Mutating a minibinder against a Hyphomicrobium AMP-binding domain-containing protein

A glutamate sits near the end of a helix, setting its negative charge beside a short loop and a cluster of leucines. It marks the site studied here on the target, an AMP-binding domain-containing protein from Hyphomicrobium. The binder, a 74-residue minibinder, meets this surface mainly through its second helix. Every structure and binding outcome here comes from computation, not experiment.

Target sequence: MRKSIGTSAALDIIGDFQDVLRDRLYEFEKCKDASPAAQFKVLHDLSTTAETLGLLELALASERLVYQLRYDPDAPYDSDLSAAVVDAGGRAIHAIEDYLRHASH

Starting binder sequence: SDPLEELLEEAYEYRRTLTADYERKLAEIERLPEEEREEALLRLEDYYNTMSKAISRVKARLIARIEEARRAAA

The predicted pose of the binder on its target:
Amino acid sequence: MRKSIGTSAALDIIGDFQDVLRDRLYEFEKCKDASPAAQFKVLHDLSTTAETLGLLELALASERLVYQLRYDPDAPYDSDLSAAVVDAGGRAIHAIEDYLRHASH
Amino acid sequence: SDPLEELLEEAYEYRRTLTADYERKLAEIERLPEEEREEALLRLEDYYNTMSKAISRVKARLIARIEEARRAAA
């Protein structure tokens, strides 16, 4: 008797996480002027969500900004790294949509 | 093409890119004033170790998902 979670169950989990990912990206866009602690929490949650979904570009972009915030305390919130997170987030959403579309056929 | 396998190929590509970027940044550090090199090296090693571990975790997760999908299709 097979007990493993199959492709259909994996798709349901990924679909649920798509909504979580959208929420994390929205929170990231809102956190620009938040406290450093709030920014770290949002980026950590975003990176963790991305890793769970296998979205490496987004996970790495998030980690780059976390690194900049941790190791360069005198630098302003880097707008280029922030833009990279937003851009990677957009591509991540499209990748999930593509995955769900292919698996639904 | 299979979206999971495309994501796995992306992970291999990012590892190659990370390695090349590491080598380039190491060469740049060698050209810094001597008093700046030790700190720059420590930050570089920490950064790329962190990124390499993230790539490894994602790769392992994608491989597991591909295996699950293959078993479900059998």
């Amino acid at each position: 008797m097979r007990k493993s979670i199959g492709t259909s169950a994996a798709l349901d989990i990924i679909g649920d996480f798509q909504d979580v990912l959208r929420d994390r990206l929205y929170e990231f866009e809102k956190c620009k002027d938040a406290s450093p602690a709030a920014q770290f929490k949002v980026l950590h949650d975003l990176s963790t969500t991305a890793e769970t979904l296998g979205l490496l570009e987004l996970a790495l972009a998030s980690e780059r900004l976390v690194y900049q915030l941790r190791y360069d305390p005198d630098a302003p919130y880097d707008s280029d790294l922030s833009a990279a997170v937003v851009d990677a987030g957009g591509r991540a959403i499209h990748a999930i949509e593509d995955y769900l579309r292919h698996a639904s056929h | 093409s299979d979206p999971l396998e495309e994501l796995l190929e992306e992970a291999y590509e990012y590892r190659r890119t990370l390695t090349a970027d590491y080598e380039r940044k190491l060469a740049e550090i060698e050209r810094l004033p001597e008093e700046e090199r030790e700190e720059a090296l420590l930050r570089l090693e920490d950064y790329y170790n962190t990124m390499s571990k993230a790539i490894s975790r994602v790769k392992a997760r994608l491989i597991a998902r591909i295996e699950e999908a293959r078993r479900a299709a059998a």

Each mutant is built on the working design, the best so far, and compared with it. Mutations are always in the binder, and target residues are identified as such.

1. Mutant L4Y+M51L+R61M behaves as a compromised binder in the prediction. In the starting design, M51 rests against target L60, E63 and R64, while R61 hydrogen-bonds to the backbone of target E51; L4 has no steady partner. The mutant cannot be placed reliably on the target. Methionine cannot donate arginine's hydrogen bond, which is one possible cause.

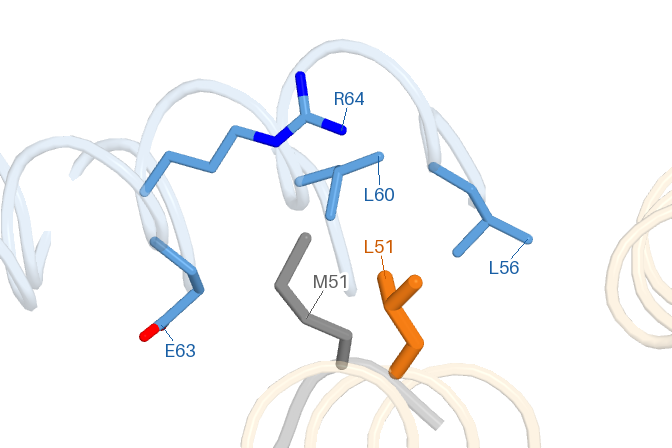
M51L beside target L56, L60, E63 and R64, with the old side chain gray, the new one orange and the target's residues blue. Each close-up shows one of several predicted models, with close polar atoms joined by dashes; only those that persist from model to model count as bonds in the text.

2. For A11F+Y47K+E68D, the predicted verdict is an impaired binder. Y47 lies against target R64 and Y67, A11 grazes target L56, and E68 makes no lasting contact. No dependable arrangement emerges for the mutant. Lysine would replace an aromatic face with a positive charge near the target's arginine, though the added bulk at position 11 may also matter.

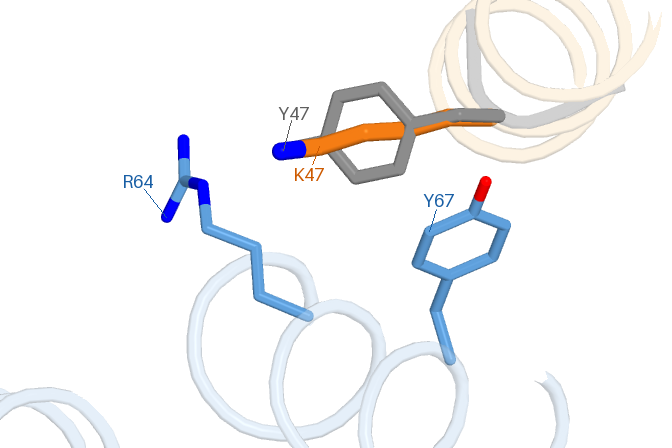
Y47K, overlaid on the working design's pose, with target R64 and Y67.

3. With R61Y+A72W on the binder, predicted affinity decreases. A72 lies outside the interface, so suspicion falls on R61, which touches target T52 and bonds to the backbone of target E51. The mutant's placement is uncertain, but a rigid ring may be unable to reach where a flexible arginine does.

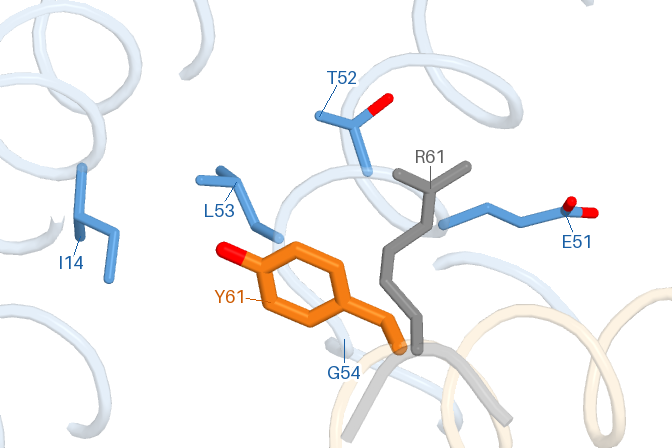
R61Y, overlaid on the working design's pose, with target E51, T52 and L53.

4. Mutant V58L, assessed against the target, shows a loss in predicted affinity. V58 nestles against target E51, G54 and L56, and with leucine there the complex is no longer modelled with confidence. Glycine has no side chain and lets a helix approach closely, so there is probably too little room for even one extra carbon.

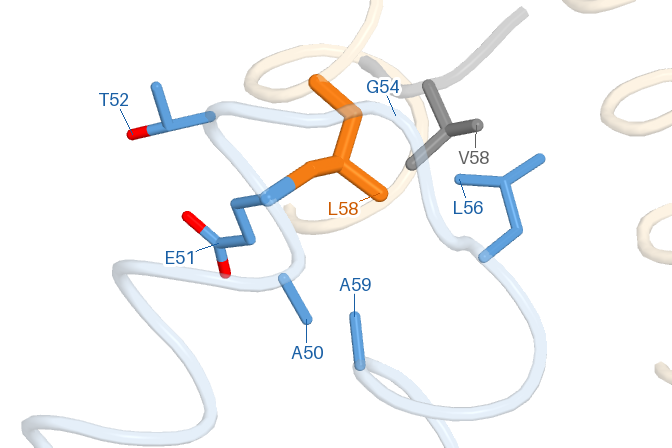
V58L with target E51, G54 and L56.

5. The takeaway for L7Y+R43Y+R71K is that predicted binding deteriorates. R43 leans on target Y71 and makes a backbone hydrogen bond with target Y67, L7 brushes target G54, and R71 has no regular partner. The mutant has no trustworthy fit to inspect, so the fault cannot be assigned. The starting sequence remains the working design.

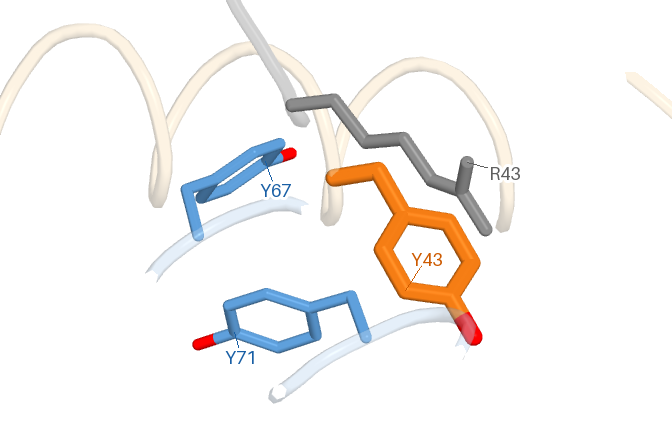
R43Y with target Y67 and Y71.

6. Mutant Y14T+T50I+A54S behaves as a greatly improved binder in the model and becomes the working design. Y14, on the first helix, touches target L56, E57 and L60, whereas threonine keeps only L56. T50 scarcely reaches target E63, but isoleucine settles against both E63 and Y67 of the target. Serine turns the faint contacts of A54 into a hydrogen bond with target E51, and binder R57 now lies against that glutamate too. A small hydroxyl suits a carboxylate and isoleucine suits a ring, but no single mutation can take the credit.

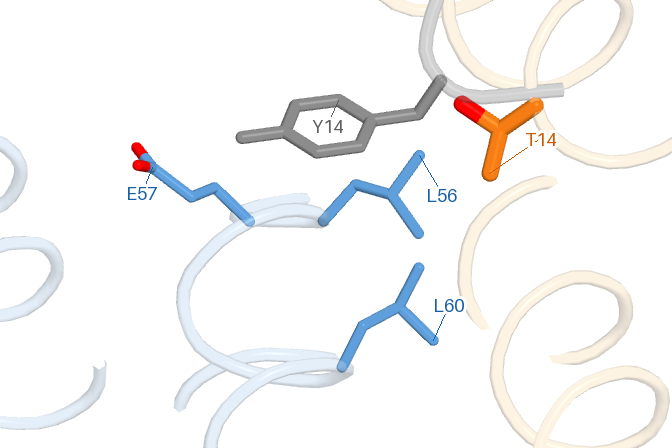
Y14T with target L56, E57 and L60.

7. For D46N+R61S+L62A, the computed verdict is a severely impaired binder. D46 forms a salt bridge with target R70 and a hydrogen bond with target Y71. R61 bonds to the backbone of target T52 in this working design, and L62 skims target G54. The mutant finds no convincing position, plausibly because asparagine lacks the charge and serine and alanine lack the reach.

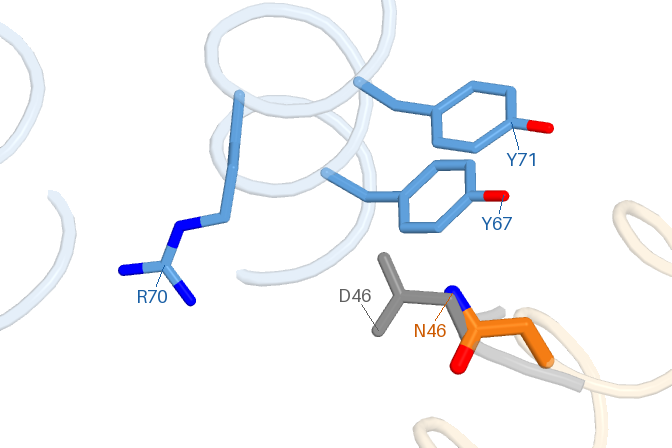
D46N with target Y67, R70 and Y71.

8. With S54R+A72H, modelled affinity falls below that of the working design. Arginine replaces serine's hydrogen bond to target E51 with salt bridges to target E51 and E63 and a hydrogen bond to target S47; position 72 stays out of contact. The binder shifts, however: P3 and L4 meet target Y99, while R43 and D46 lose their bonds to target Y67 and Y71. Attractive new contacts seem to come at the cost of established ones elsewhere.

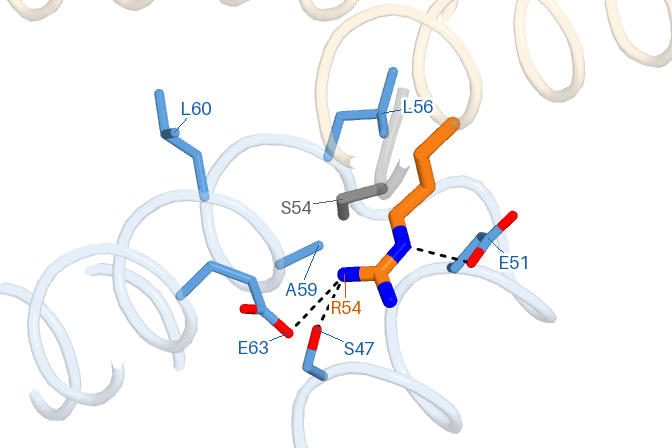
S54R with target S47, E51 and E63.

9. Mutant L7T+R43L+V58L, set against the target, shows a large loss in computed affinity. It alters a light touch on target G54 at position 7, the contact of R43 with target Y71, and the valine beside the target's loop. The new contacts cannot be read reliably. V58L is unfavorable alone and probably contributes here.

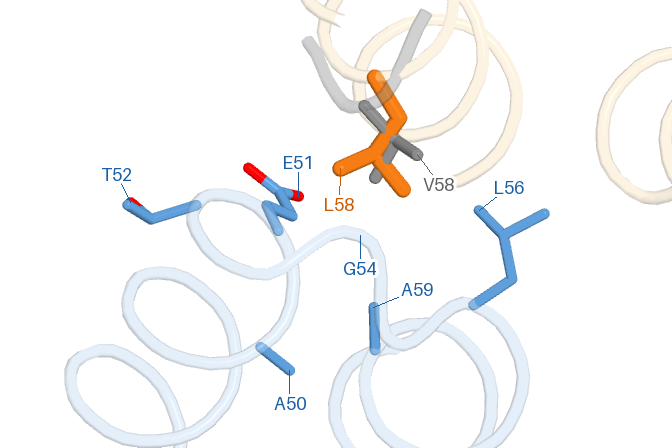
V58L among target E51, G54, L56 and A59.

10. The takeaway for E10F+I50K+R65L is that modelled binding deteriorates sharply. Beforehand, I50 sits against target E63 and Y67, R65 hydrogen-bonds to the backbone of target L53, and E10 just reaches target L56. Afterward, the binder's position is unresolved. Losing isoleucine's nonpolar surface may hurt, but the effects are not separable.

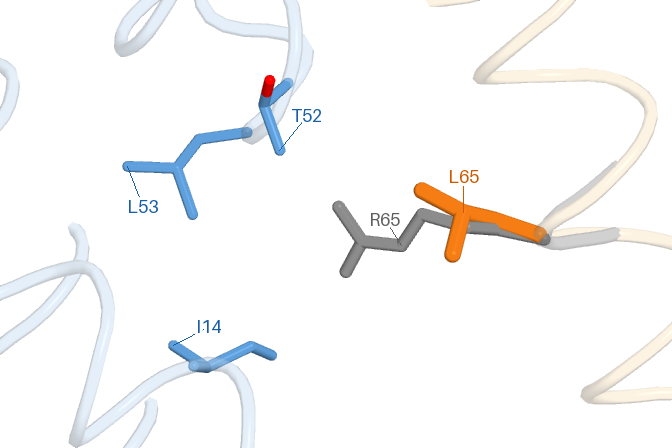
R65L, overlaid on the working design's pose, with target I14, T52 and L53.

11. Mutant D46R+V58L+R65E is predicted to behave as a badly compromised binder. No credible complex results, but the old contacts suggest reasons. Arginine at position 46 would face target R70 with a like charge, leucine probably crowds target G54, and glutamate cannot donate the bond that R65 makes to the backbone of target L53.

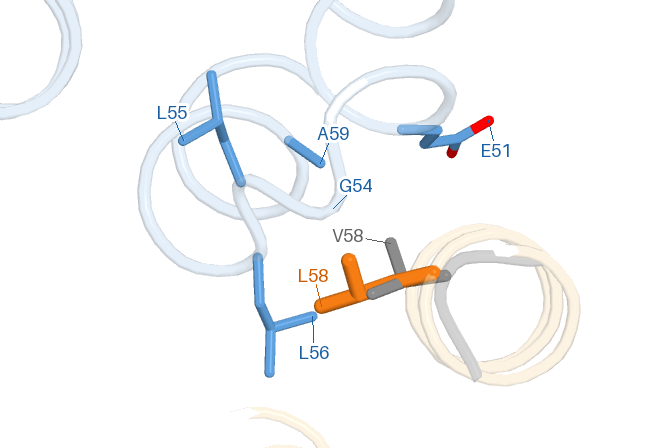
V58L, overlaid on the working design's pose, with target E51, G54 and L56.

12. For R65F, the predicted verdict is an improved binder, and the mutation is carried forward. The hydrogen bond to the backbone of target L53 gives way to a ring lying against target A10 and I13, and binder L62 closes onto target G54. Covering this nonpolar patch appears to be worth more than a polar bond that water can also supply.

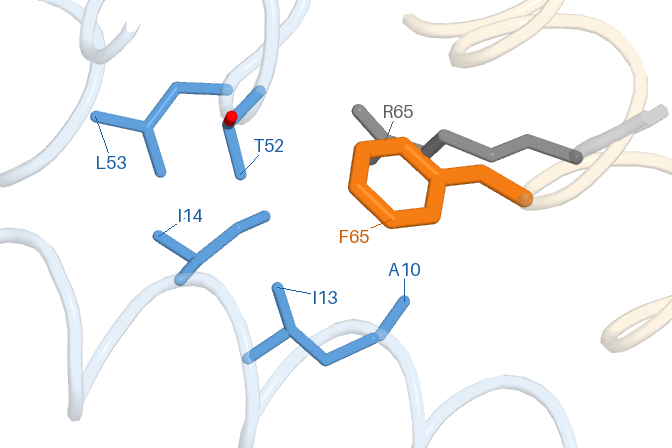
R65F with target A10, I13 and L53.

13. With A11S+L62T, expected affinity decreases relative to the new working design. Position 11 grazes target L56 either way, but threonine only brushes target G54, where leucine sits snugly. E10 gains contact with target L56, and F65 trades target I13 for target L53. Poorer coverage of the loop by a shorter, more polar side chain is a plausible cause.

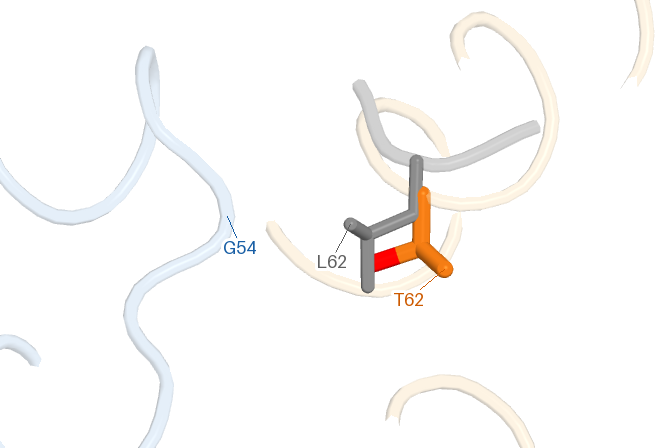
L62T with target G54.

14. Mutant T14F+E68R, judged against the target, shows a large loss in predicted affinity. Phenylalanine adds target L60 to threonine's contact with target L56. Arginine loosens the contacts E68 makes with target G6 and A9, and F65 loses target A10. Either mutation could be responsible, although a cost for a ring at position 14 would fit the gain in mutant 6, which removes one.

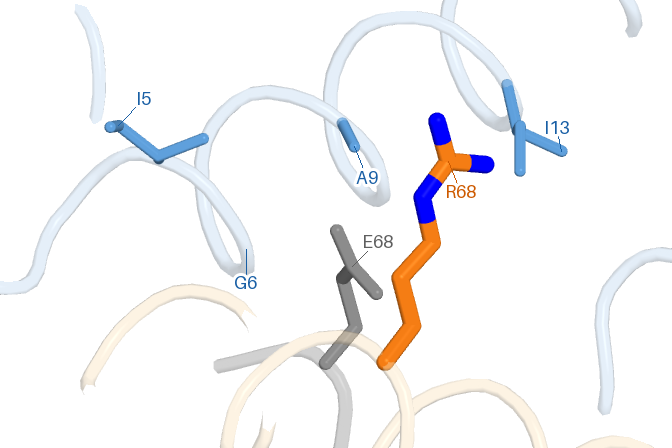
E68R with target G6, A9 and I13.

15. The takeaway for L7M+A64Q is that predicted binding improves, so both mutations join the working design. L7 has no steady contact at this stage, while methionine lightly touches target G54 and L55. Position 64 has no partner before or after, and F65 moves from target I13 to target L53. These small changes do not clearly explain the gain.

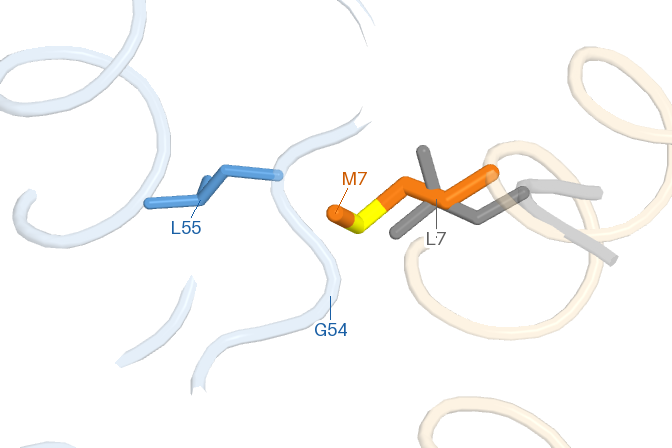
L7M with target G54 and L55.

16. Mutant P3S+V58L+R61K behaves as a far weaker binder in the prediction. P3 makes no stable contact, V58 fits against target E51, G54 and L56, and R61 bonds to the backbone of target T52. The mutant's docking is unreliable. Lysine preserves the charge at position 61, but the presence of V58L prevents a fair test of it.

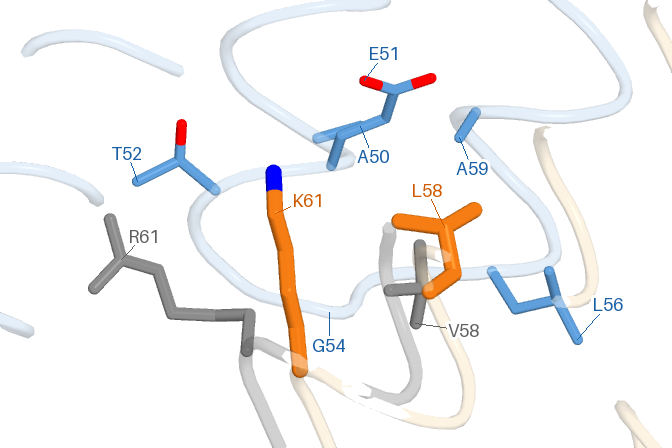
V58L+R61K with target E51, T52, G54 and L56.

17. For S54R+I55L, the modelled verdict is a heavily impaired binder. Arginine again exchanges serine's hydrogen bond for salt bridges with target E51 and E63, and also reaches target S47, A59 and L60. Position 55 switches from target L60 to target L56. Both mutants containing S54R lose ground, suggesting that its bulk outweighs its complementary charge.

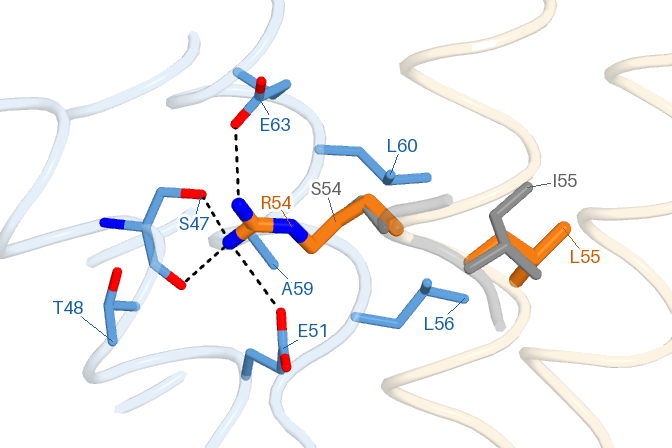
S54R+I55L with target S47, E51, L56, L60 and E63.

18. With L4E+F65V, computed affinity drops far below that of the working design. F65 spans target A10, I14 and L53, whereas valine hardly reaches A10. Position 4 merely swaps a faint contact with target Y99 for one with target A10. The lost ring is the likelier cause, suggesting that size matters here as well as nonpolar character.

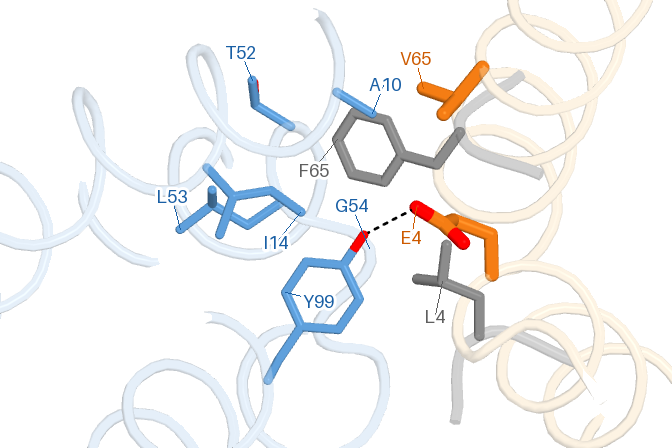
L4E+F65V with target A10, I14, L53 and Y99.

19. Mutant E68Q, assessed against the target, shows essentially no change in predicted affinity and is not kept. E68 only skims target A9 and A10 in the working design, and glutamine has no steady contact. The negative charge at this edge therefore seems dispensable.

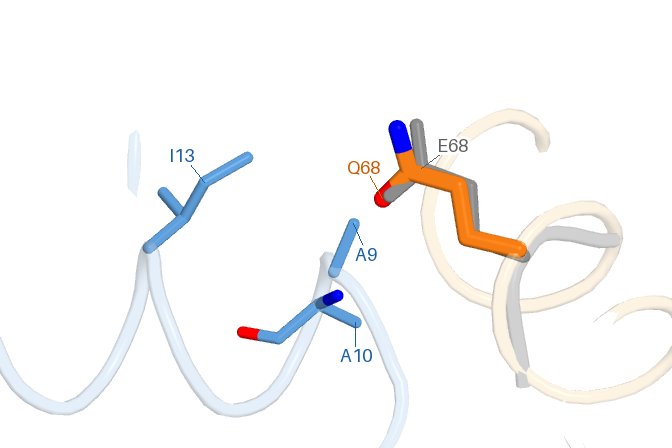
E68Q with target A9, A10 and I13.

The best design overall is mutant 15, which carries L7M+Y14T+T50I+A54S+A64Q+R65F relative to the start. It is predicted to bind far better than the starting design, and its interface is modelled with confidence.

Final binder sequence: SDPLEEMLEEAYETRRTLTADYERKLAEIERLPEEEREEALLRLEDYYNIMSKSISRVKARLIQFIEEARRAAA

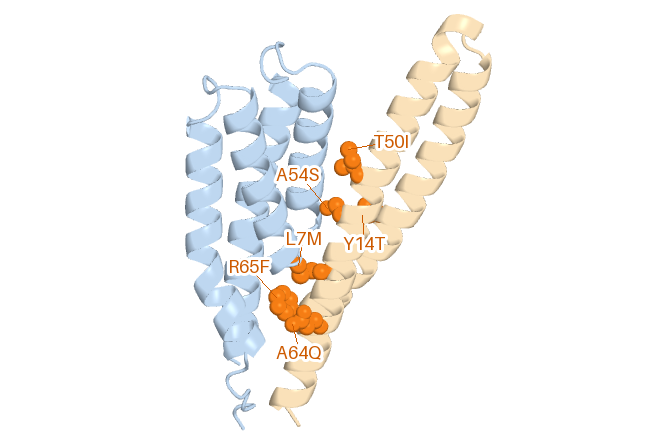
The final complex, with the target pale blue, the binder pale orange and the side chains that differ from the start as orange spheres.

The predictions favor a binder whose second helix matches the target's changing chemistry along its length. At one end, R43, an acidic D46 and an aromatic Y47 engage the patch formed by target R64, Y67, R70 and Y71. Nonpolar I50, M51 and I55 then cover the area around target L60 and E63, with a compact T14 from the first helix beside target L56. Target E51 takes a hydrogen bond from the small S54 and a salt bridge from R57. Toward the other end, the favored residues are valine at 58 and leucine at 62 against target G54, arginine at 61 for the backbone of target T52, and phenylalanine at 65 across target A10, I14 and L53.

The clearest predicted preferences, each isolated by a single mutation, are valine over leucine at 58 and phenylalanine over arginine at 65. Combined mutants argue more tentatively against arginine at 54, a ring at 14, removing the negative charge at 46, replacing R61, and shrinking 62 or 65. Overall, the models favor small side chains where the helix passes close to the target's glutamate and loop, and a broad nonpolar one over the patch beyond them.